# Mutating a nanobody against a TIGR02301 family protein

The target is a TIGR02301 family protein: MRYPFLMAGLLLIAAPAQAADDHTRSTYVTIVLQAFAAKVQCPNTDVAYQDLVQRAQQMQLPDGTTEQVRKAIAWMHTGGKMGEKQADDVMAEVAVATQMTDLDQRRLGMSNWCEKQKTSLAGLIRSKGG

The starting nanobody, numbered sequentially rather than by an antibody scheme, is: QVQLVESGGGLVQAGGSLRLSCAASGFVVKYFNVGWYRQAPGKQRELVAAIAPGGDTKYGDSVKGRFTISRGNAKNTVYLQMNSLSVEDTAVYYCARLLLSIDDLSPGDDLHYWGQGTQVTVSS

In silico complex, binder last:
């Protein structure tokens, strides 16, 4: 019985698109957090939730990641009154994304930050009423 | 809607102790760098104590061994226990949610979220 044939390219092809490293999920957490921050803090802005779900799928994140992150954000930012606490690593990623977003808003100012999100979150946020 | 509300300040005799509290809302203190700064009249605001999510702490040189920072996660509150107080500890004490690592803190940094402050006055 041969172990790996060196045509292990089949194994590499079959190698799981393993749960993305911490960088990939933390990047998605930041995207979701900034989309919801834009909804709250920018005029005439709403979240395109199903497009956030599709983005998680495109990034090969597990099914349900969008809802997990949404619940974590709500829990963090309401002091536990809303949402649902998630595992500590997810909560830590939400906290890091919160701090990054706070710094970005202070550096740019809210108006410029909101304009930046129209490009950086294109397809993930939309005008209210549209 | 980050809010930090300090309490527990007041007048205390030198050699005495005081415990400050900082009730936080709009975030969960367990997951953030949090701390205390103070400012005496005519002086630059200075770090008193900070605590990181993992529990690592940093203290200003003049308070090491006398002051202890902690947090009560169930109450979403940050505490500063101040012992062996002297007149030099007289200042307005500010609670803060720190936007920088506790290793990168500097005086006068205005990027933090600040509470309103509580006056501590130490009489001789």
């Amino acid at each position: 019985m041969r172990y790996p044939f060196l045509m292990a390219g089949l194994l590499l092809i079959a190698a799981p698109a393993q749960a993305a490293d911490d960088h990939t999920r933390s990047t998605y957490v930041t995207i979701v957090l900034q989309a919801f921050a834009a909804k709250v803090q920018c005029p005439n802005t709403d979240v395109a939730y199903q497009d956030l779900v599709q983005r998680a799928q495109q990034m090969q994140l597990p099914d349900g990641t969008t809802e997990q992150v949404r619940k974590a954000i709500a829990w963090m930012h309401t002091g536990g009154k809303m949402g649902e606490k998630q595992a500590d690593d997810v909560m830590a990623e939400v906290a890091v994304a919160t701090q990054m977003t706070d710094l970005d808003q202070r550096r740019l100012g809210m108006s410029n930050w909101c304009e930046k999100q129209k490009t950086s979150l294109a397809g993930l946020i939309r005008s209210k009423g549209g | 809607q980050v809010q930090l509300v300090e309490s527990g300040g007041g007048l205390v005799q030198a050699g005495g102790s005081l415990r400050l509290s900082c009730a936080a809302s709009g975030f969960v203190v367990k997951y953030f760098n949090v701390g205390w700064y103070r400012q005496a009249p005519g002086k630059q605001r200075e770090l008193v104590a900070a605590i990181a999510p993992g529990g690592d702490t940093k203290y200003g040189d003049s308070v090491k061994g006398r002051f202890t920072i902690s947090r009560g996660n169930a109450k979403n509150t940050v505490y500063l226990q101040m012992n062996s107080l002297s007149v030099e500890d007289t200042a307005v004490y500010y609670c803060a949610r720190l936007l920088l690592s506790i290793d990168d803190l500097s005086p006068g940094d205005d990027l933090h979220y600040w509470g309103q402050g509580t006056q501590v006055t130490v009489s001789s």

All structures and outcomes described here are computed predictions, not laboratory measurements.

Trial 1. The binder mutations K30E in CDR1 and L99I in CDR3 leave predicted binding about the same. Binder K30 forms a salt bridge with target D88 but sits near the like-charged target K85. Glutamate reverses the arrangement, pairing with K85 and facing D88, so attraction and repulsion may offset each other either way. Binder L99 rests against target R106, whereas I99 only grazes it and target Q99. The starting design remains the parent.

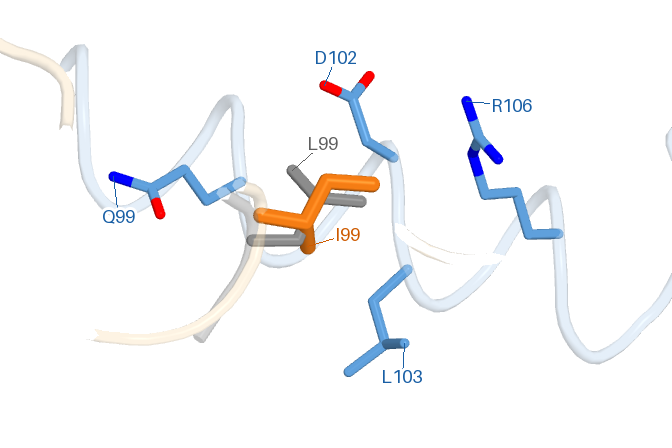
L99I beside target Q99, D102, L103 and R106, with the old side chain in gray, the new one in orange and target residues in blue. The close-ups each come from a single predicted structure, whose polar contacts are dashed; a bond that most other predictions lack is treated as absent in the text.

Trial 2. With L111D and Y113F in CDR3, predicted binding is stronger. Binder position 111 trades a backbone hydrogen bond to target R106 for a salt bridge with target R107 and packing against target L103. Binder F113 loses the tyrosine's hydrogen bond to target D102 and its contact with R106, but its ring still lies against D102. The hydroxyl seems dispensable, though either mutation could account for the gain. Both enter the new parent.

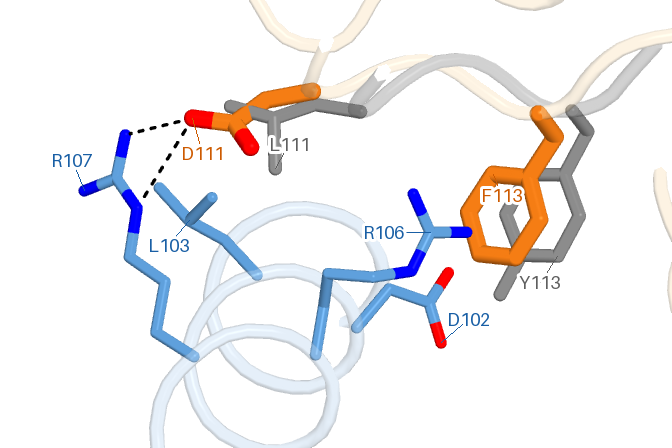
L111D and Y113F with target D102, L103, R106 and R107.

Trial 3. Y31V and F32Y in CDR1 make a far poorer predicted binder. In the parent, Y31 lies against target M76 and M91 and hydrogen-bonds to target D88, while F32 fills a largely nonpolar patch around target M76, A95 and T98. The variant cannot be placed reliably on the target. Valine may be too short to replace the first ring, and a hydroxyl on the second may be hard to bury.

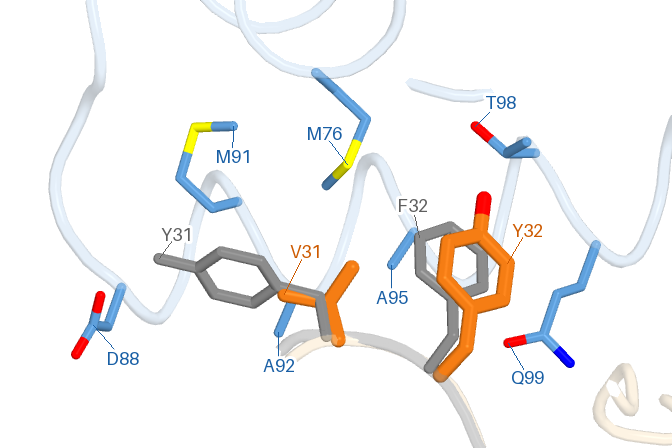
Y31V and F32Y, overlaid on the parent's pose, with target M76, D88, M91, A95 and T98.

Trial 4. Y31D in CDR1 and L98H in CDR3 are predicted to diminish binding sharply. No dependable complex emerges to show whether the backbone hydrogen bond from binder position 98 to target Q99 survives. Aspartate at binder position 31 would remove the ring from the target methionines and put a negative charge near target D88. That is a plausible cause, although this trial cannot separate the two mutations.

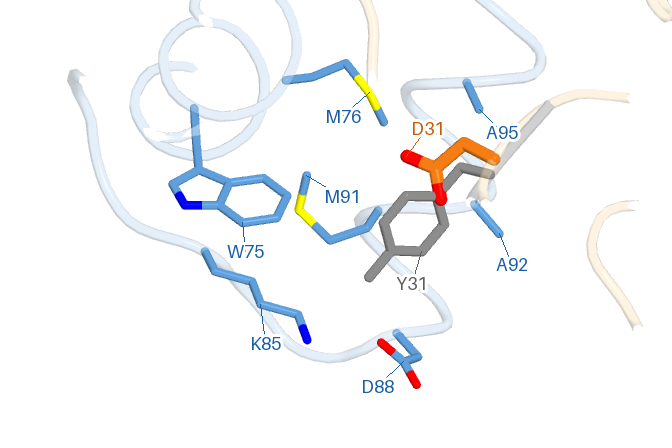
Y31D, overlaid on the parent's pose, near target M76, K85, D88 and M91.

Trial 5. P107S in CDR3 is predicted to boost binding. Neither proline nor serine touches the target consistently, but contacts shift elsewhere in the loop. Binder L99 moves from target Q99 to R106, binder D111 exchanges its salt bridge with target R107 for a backbone hydrogen bond to R106, and binder H112 loses its own backbone bond to R106. Removing a rigid proline may let the loop settle more comfortably. The parent now carries S107.

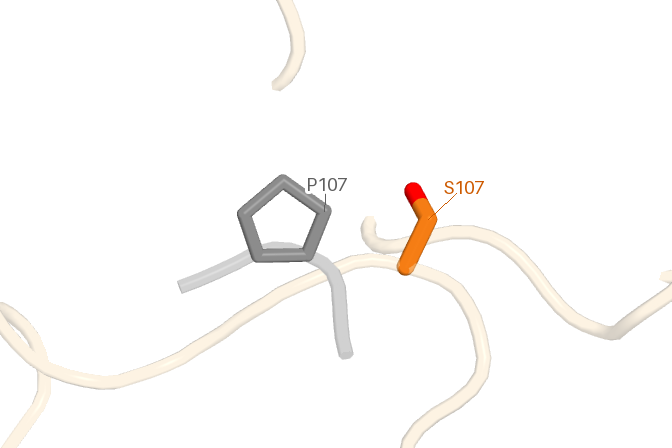
P107S, with no target residue close enough to be drawn.

Trial 6. Predicted binding is much weaker with F32L in CDR1 and F113N in CDR3. The parent's F32 covers target M76, A95 and T98, and its F113 leans on target D102. The variant has no convincing docked position. Both replacements are smaller and nonaromatic, so lost packing surface is a likely cause at either site or both.

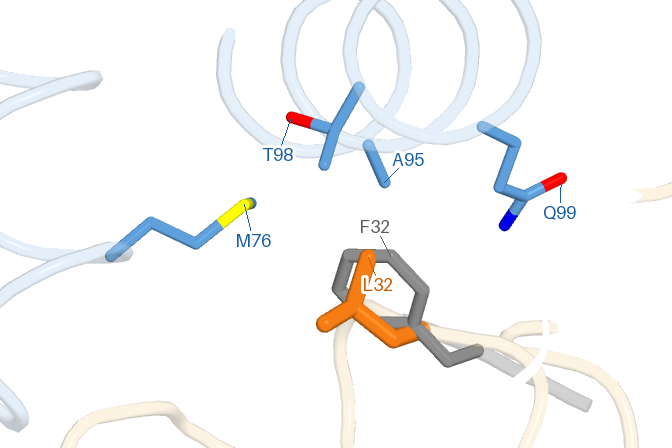
F32L with target M76, A95, T98 and Q99.

Trial 7. H112E alone, in CDR3, gives a far poorer predicted binder. Binder H112 only brushes target R106, and glutamate might seem a natural partner for that arginine, yet the modelled complex becomes unreliable. So light a contact does not explain the loss. One possibility is that another acid next to binder D110 and D111 disturbs the loop.

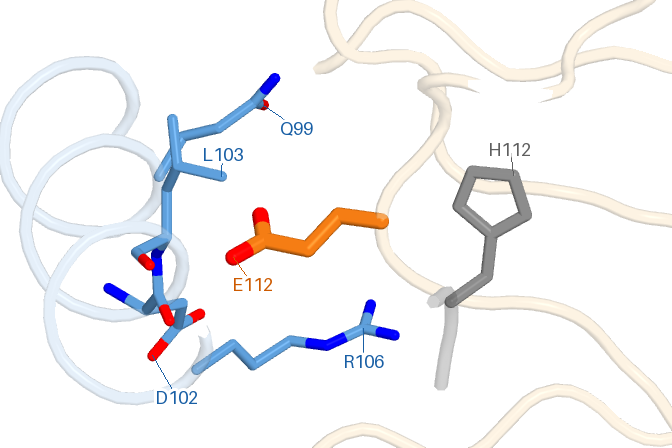
H112E near target Q99, D102, L103 and R106.

Trial 8. V28I in CDR1 makes little difference to predicted binding. Binder V28 nestles against target W75 and M76, and isoleucine keeps both contacts while also reaching target G79. This hydrophobic patch appears to accept one more carbon without rewarding it. The parent keeps valine.

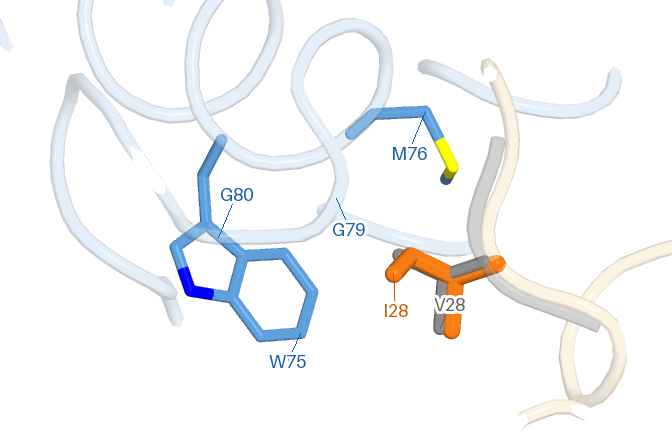
V28I with target W75, M76, G79 and G80.

Trial 9. After L98Q and L99W in CDR3, predicted binding is far weaker. In the parent, L98 makes a backbone hydrogen bond to target Q99, and L99 lies along target R106. The variant's contacts are too uncertain to read. Tryptophan may be too bulky for the leucine's space, or glutamine may alter how the loop presents its backbone.

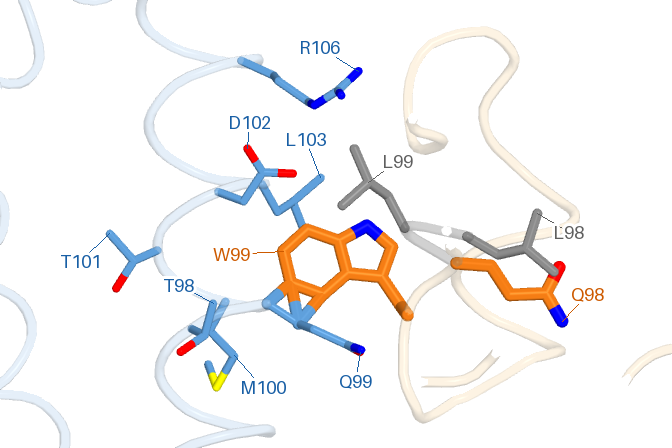
L98Q and L99W beside target T98, Q99, D102, L103 and R106.

Trial 10. Combining Y31N in CDR1 with F113K in CDR3 is predicted to diminish binding greatly. Asparagine is polar and probably too short to reproduce binder Y31's contacts with target M76, M91 and D88. Lysine could in principle pair with target D102, where binder F113 rests, but the variant yields no trustworthy complex in which to see this. Losing either ring could be responsible.

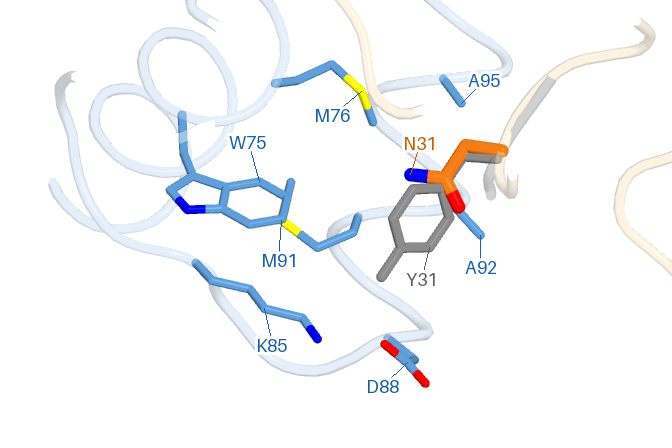
Y31N, overlaid on the parent's pose, with target W75, M76, D88 and M91.

Trial 11. V28F in CDR1 produces a much poorer predicted binder. The ring retains valine's contacts with target W75 and M76 and extends to target G79 and G80, but binder L98 loses its backbone hydrogen bond to target Q99. Since isoleucine is tolerated here, phenylalanine may exceed the available room and nudge the binder out of position. Touching more of the target does not guarantee a better fit.

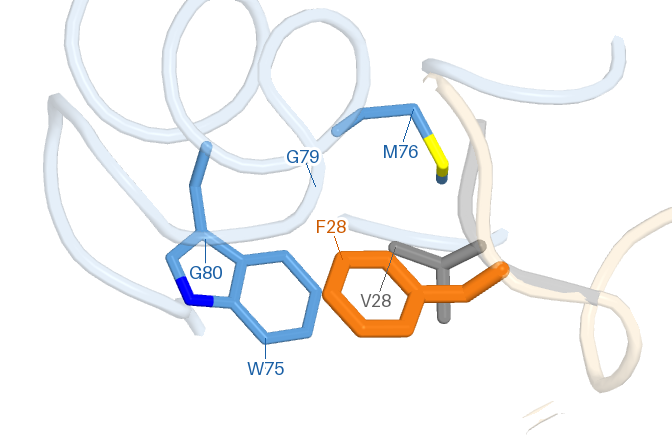
V28F with target W75, M76, G79 and G80.

Trial 12. P53R in CDR2 and L100K in CDR3 yield a better predicted binder. Neither original residue has a steady target contact, and the new ones only skim the surface, binder R53 at target V96 and binder K100 at target Q99. Binder H112 also regains its backbone hydrogen bond to target R106. The benefit may be indirect, through loop shape or better solvation, and cannot be assigned to one mutation. Both pass into the parent.

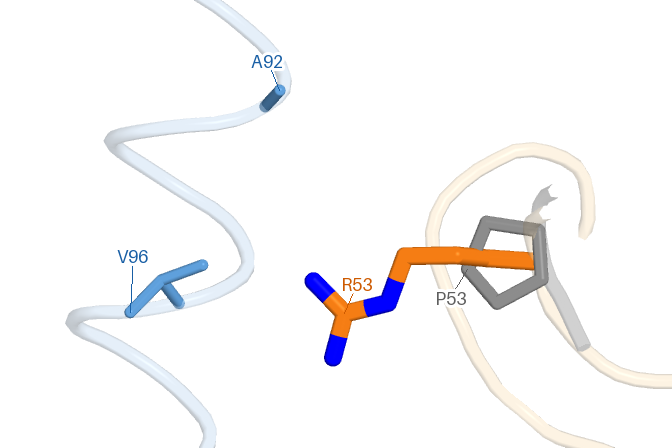
P53R near target A92 and V96.

Trial 13. With F27L in CDR1, predicted binding is much weaker. Binder F27 has only a glancing contact with target M76, yet the leucine variant cannot be docked with confidence. Direct contacts offer little explanation. The ring may support CDR1 from within, holding binder V28, Y31 and F32 in place.

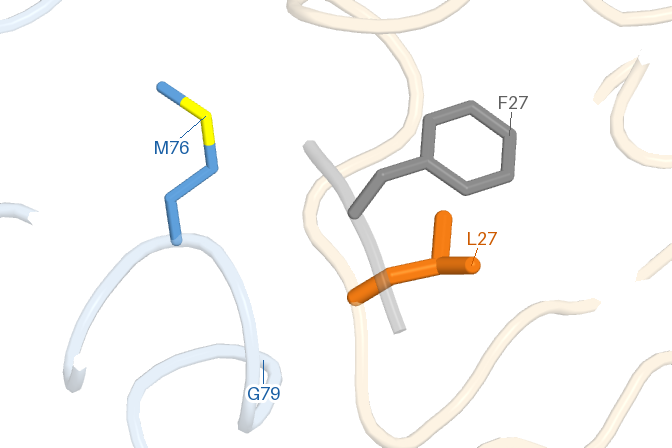
F27L near target M76 and G79.

Trial 14. K30R in CDR1 and L98H in CDR3 are together predicted to boost binding. Binder R30 has no steady target contact, giving up both lysine's salt bridge with target D88 and its closeness to the like-charged target K85. Binder H98 keeps the backbone hydrogen bond to target Q99, and binder L99 now makes one too. The share of each mutation is unknown, but tolerance of H98 here points to Y31D as the likelier problem in trial 4. This variant becomes the parent.

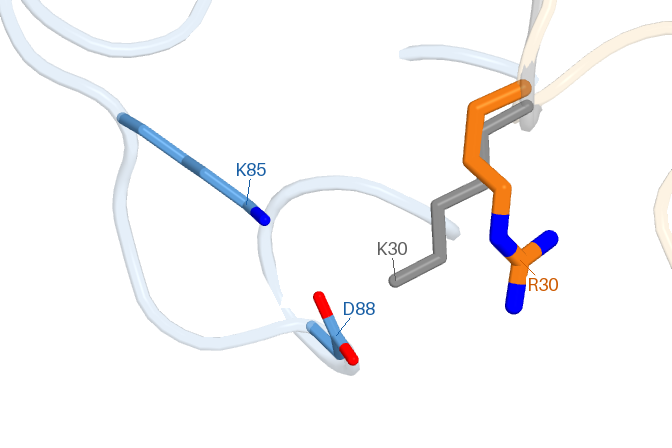
K30R with target K85 and D88.

Trial 15. The CDR1 pair G26Y and V28Q makes a far poorer predicted binder. Binder Y26 presses against target H77, which glycine scarcely reaches, while binder Q28 stays on target W75 and M76 but loses target G79. A polar amide may suit this hydrophobic patch badly, or the loop may need the backbone freedom of glycine. The contacts do not settle which.

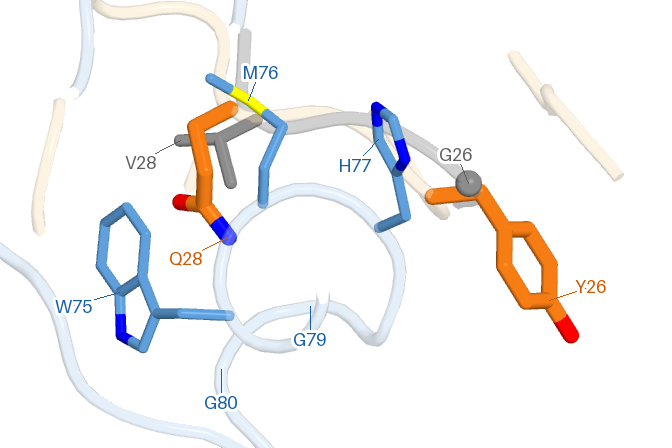
G26Y and V28Q with target W75, M76, H77, G79 and G80.

Trial 16. F113E in CDR3 leaves predicted binding far weaker. Glutamate forms a salt bridge with target R106, but it also sets a negative charge beside target D102, where the ring sits in the parent. Binder L99 loses its backbone hydrogen bond to target Q99. Gains elsewhere, including a salt bridge from binder D111 to target R107, apparently cannot make up for the repulsion and lost contacts.

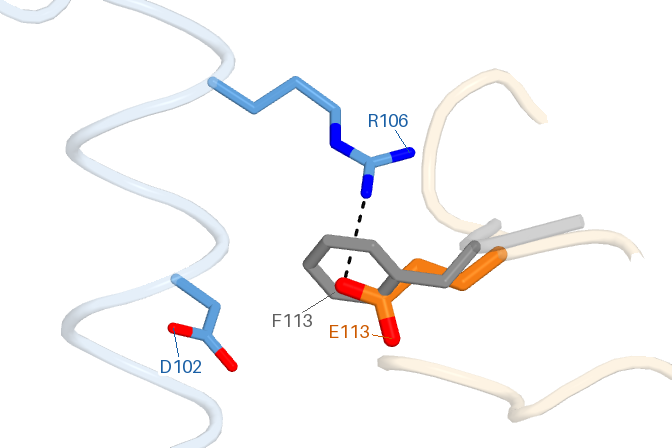
F113E with target D102 and R106.

Trial 17. Y31F and F32P in CDR1 are predicted to diminish binding severely, and no reliable arrangement of the complex is found. Phenylalanine lacks the hydroxyl available to binder Y31 for bonding to target D88. Proline removes the aromatic surface that binder F32 lays on target M76, A95 and T98, and may also distort the loop. The value of the hydroxyl alone therefore remains unknown.

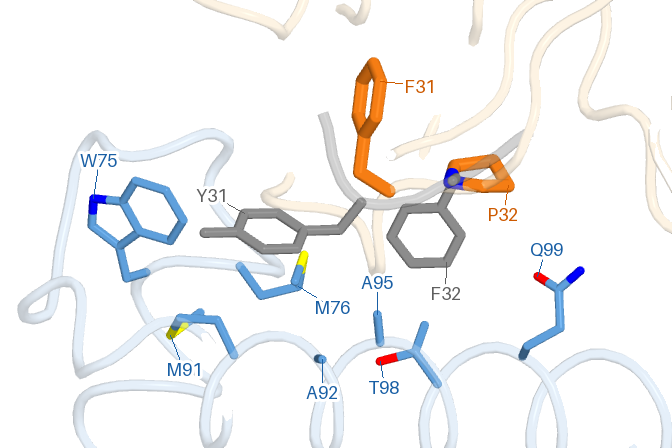
Y31F and F32P, overlaid on the parent's pose, with target W75, M76, M91, A95 and T98.

Trial 18. R97H and K100W in CDR3 give a much poorer predicted binder. The parent's R97 forms a salt bridge with target D102 and a hydrogen bond to target Q99, whereas its K100 only grazes target Q99 and L103. The variant's placement is uncertain. Histidine, shorter and mostly uncharged, probably cannot replace the arginine's bonds, though the bulky tryptophan may contribute too. The parent is retained.

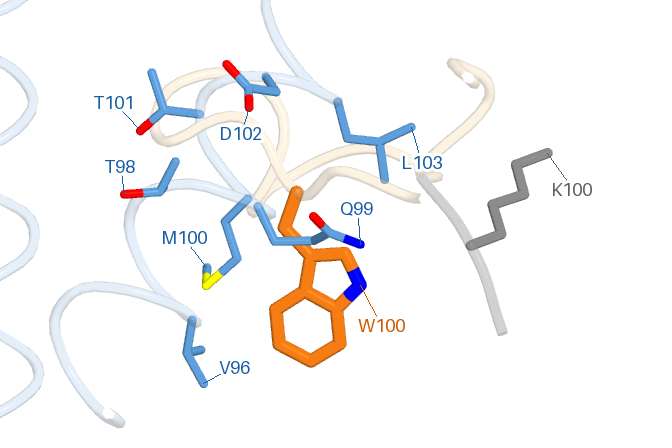
K100W, overlaid on the parent's pose, near target V96, Q99, D102 and L103.

The best design is the one from trial 14, which carries K30R, P53R, L98H, L100K, P107S, L111D and Y113F and is a far better predicted binder than the starting nanobody. Its sequence is: QVQLVESGGGLVQAGGSLRLSCAASGFVVRYFNVGWYRQAPGKQRELVAAIARGGDTKYGDSVKGRFTISRGNAKNTVYLQMNSLSVEDTAVYYCARHLKSIDDLSSGDDDHFWGQGTQVTVSS

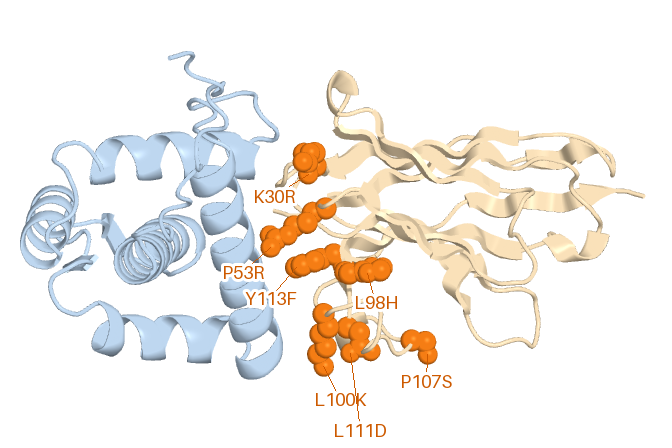
The final complex, with the target in pale blue, the binder in pale orange and side chains that differ from the start as orange spheres.

Against this target, the predictions favor a binder that covers a hydrophobic patch with CDR1 and meets a more polar stretch of helix with CDR3. In CDR1, they favor a modest aliphatic side chain, valine or isoleucine, at position 28 against target W75 and M76. They also favor keeping Y31 against target M76, M91 and D88, and F32 against target M76, A95 and T98, although these two rings are only ever replaced alongside another mutation.

In CDR3, the favored design pairs R97 with target D102, lays L99 against target D102, L103 and R106, and keeps an uncharged aromatic ring at position 113. Backbone hydrogen bonds tie binder H98 and L99 to target Q99, and binder D110 and H112 to target R106, so loop shape probably matters along with side-chain chemistry. Some predicted gains come from positions with little or no target contact, as with binder S107 and the combination of R53 and K100.

The predictions disfavor a large ring at binder position 28, an acid at 112 or 113, and variants that strip away the aromatic contacts or R97. They also favor keeping binder F27, whose replacement by leucine is costly even though it hardly touches the target.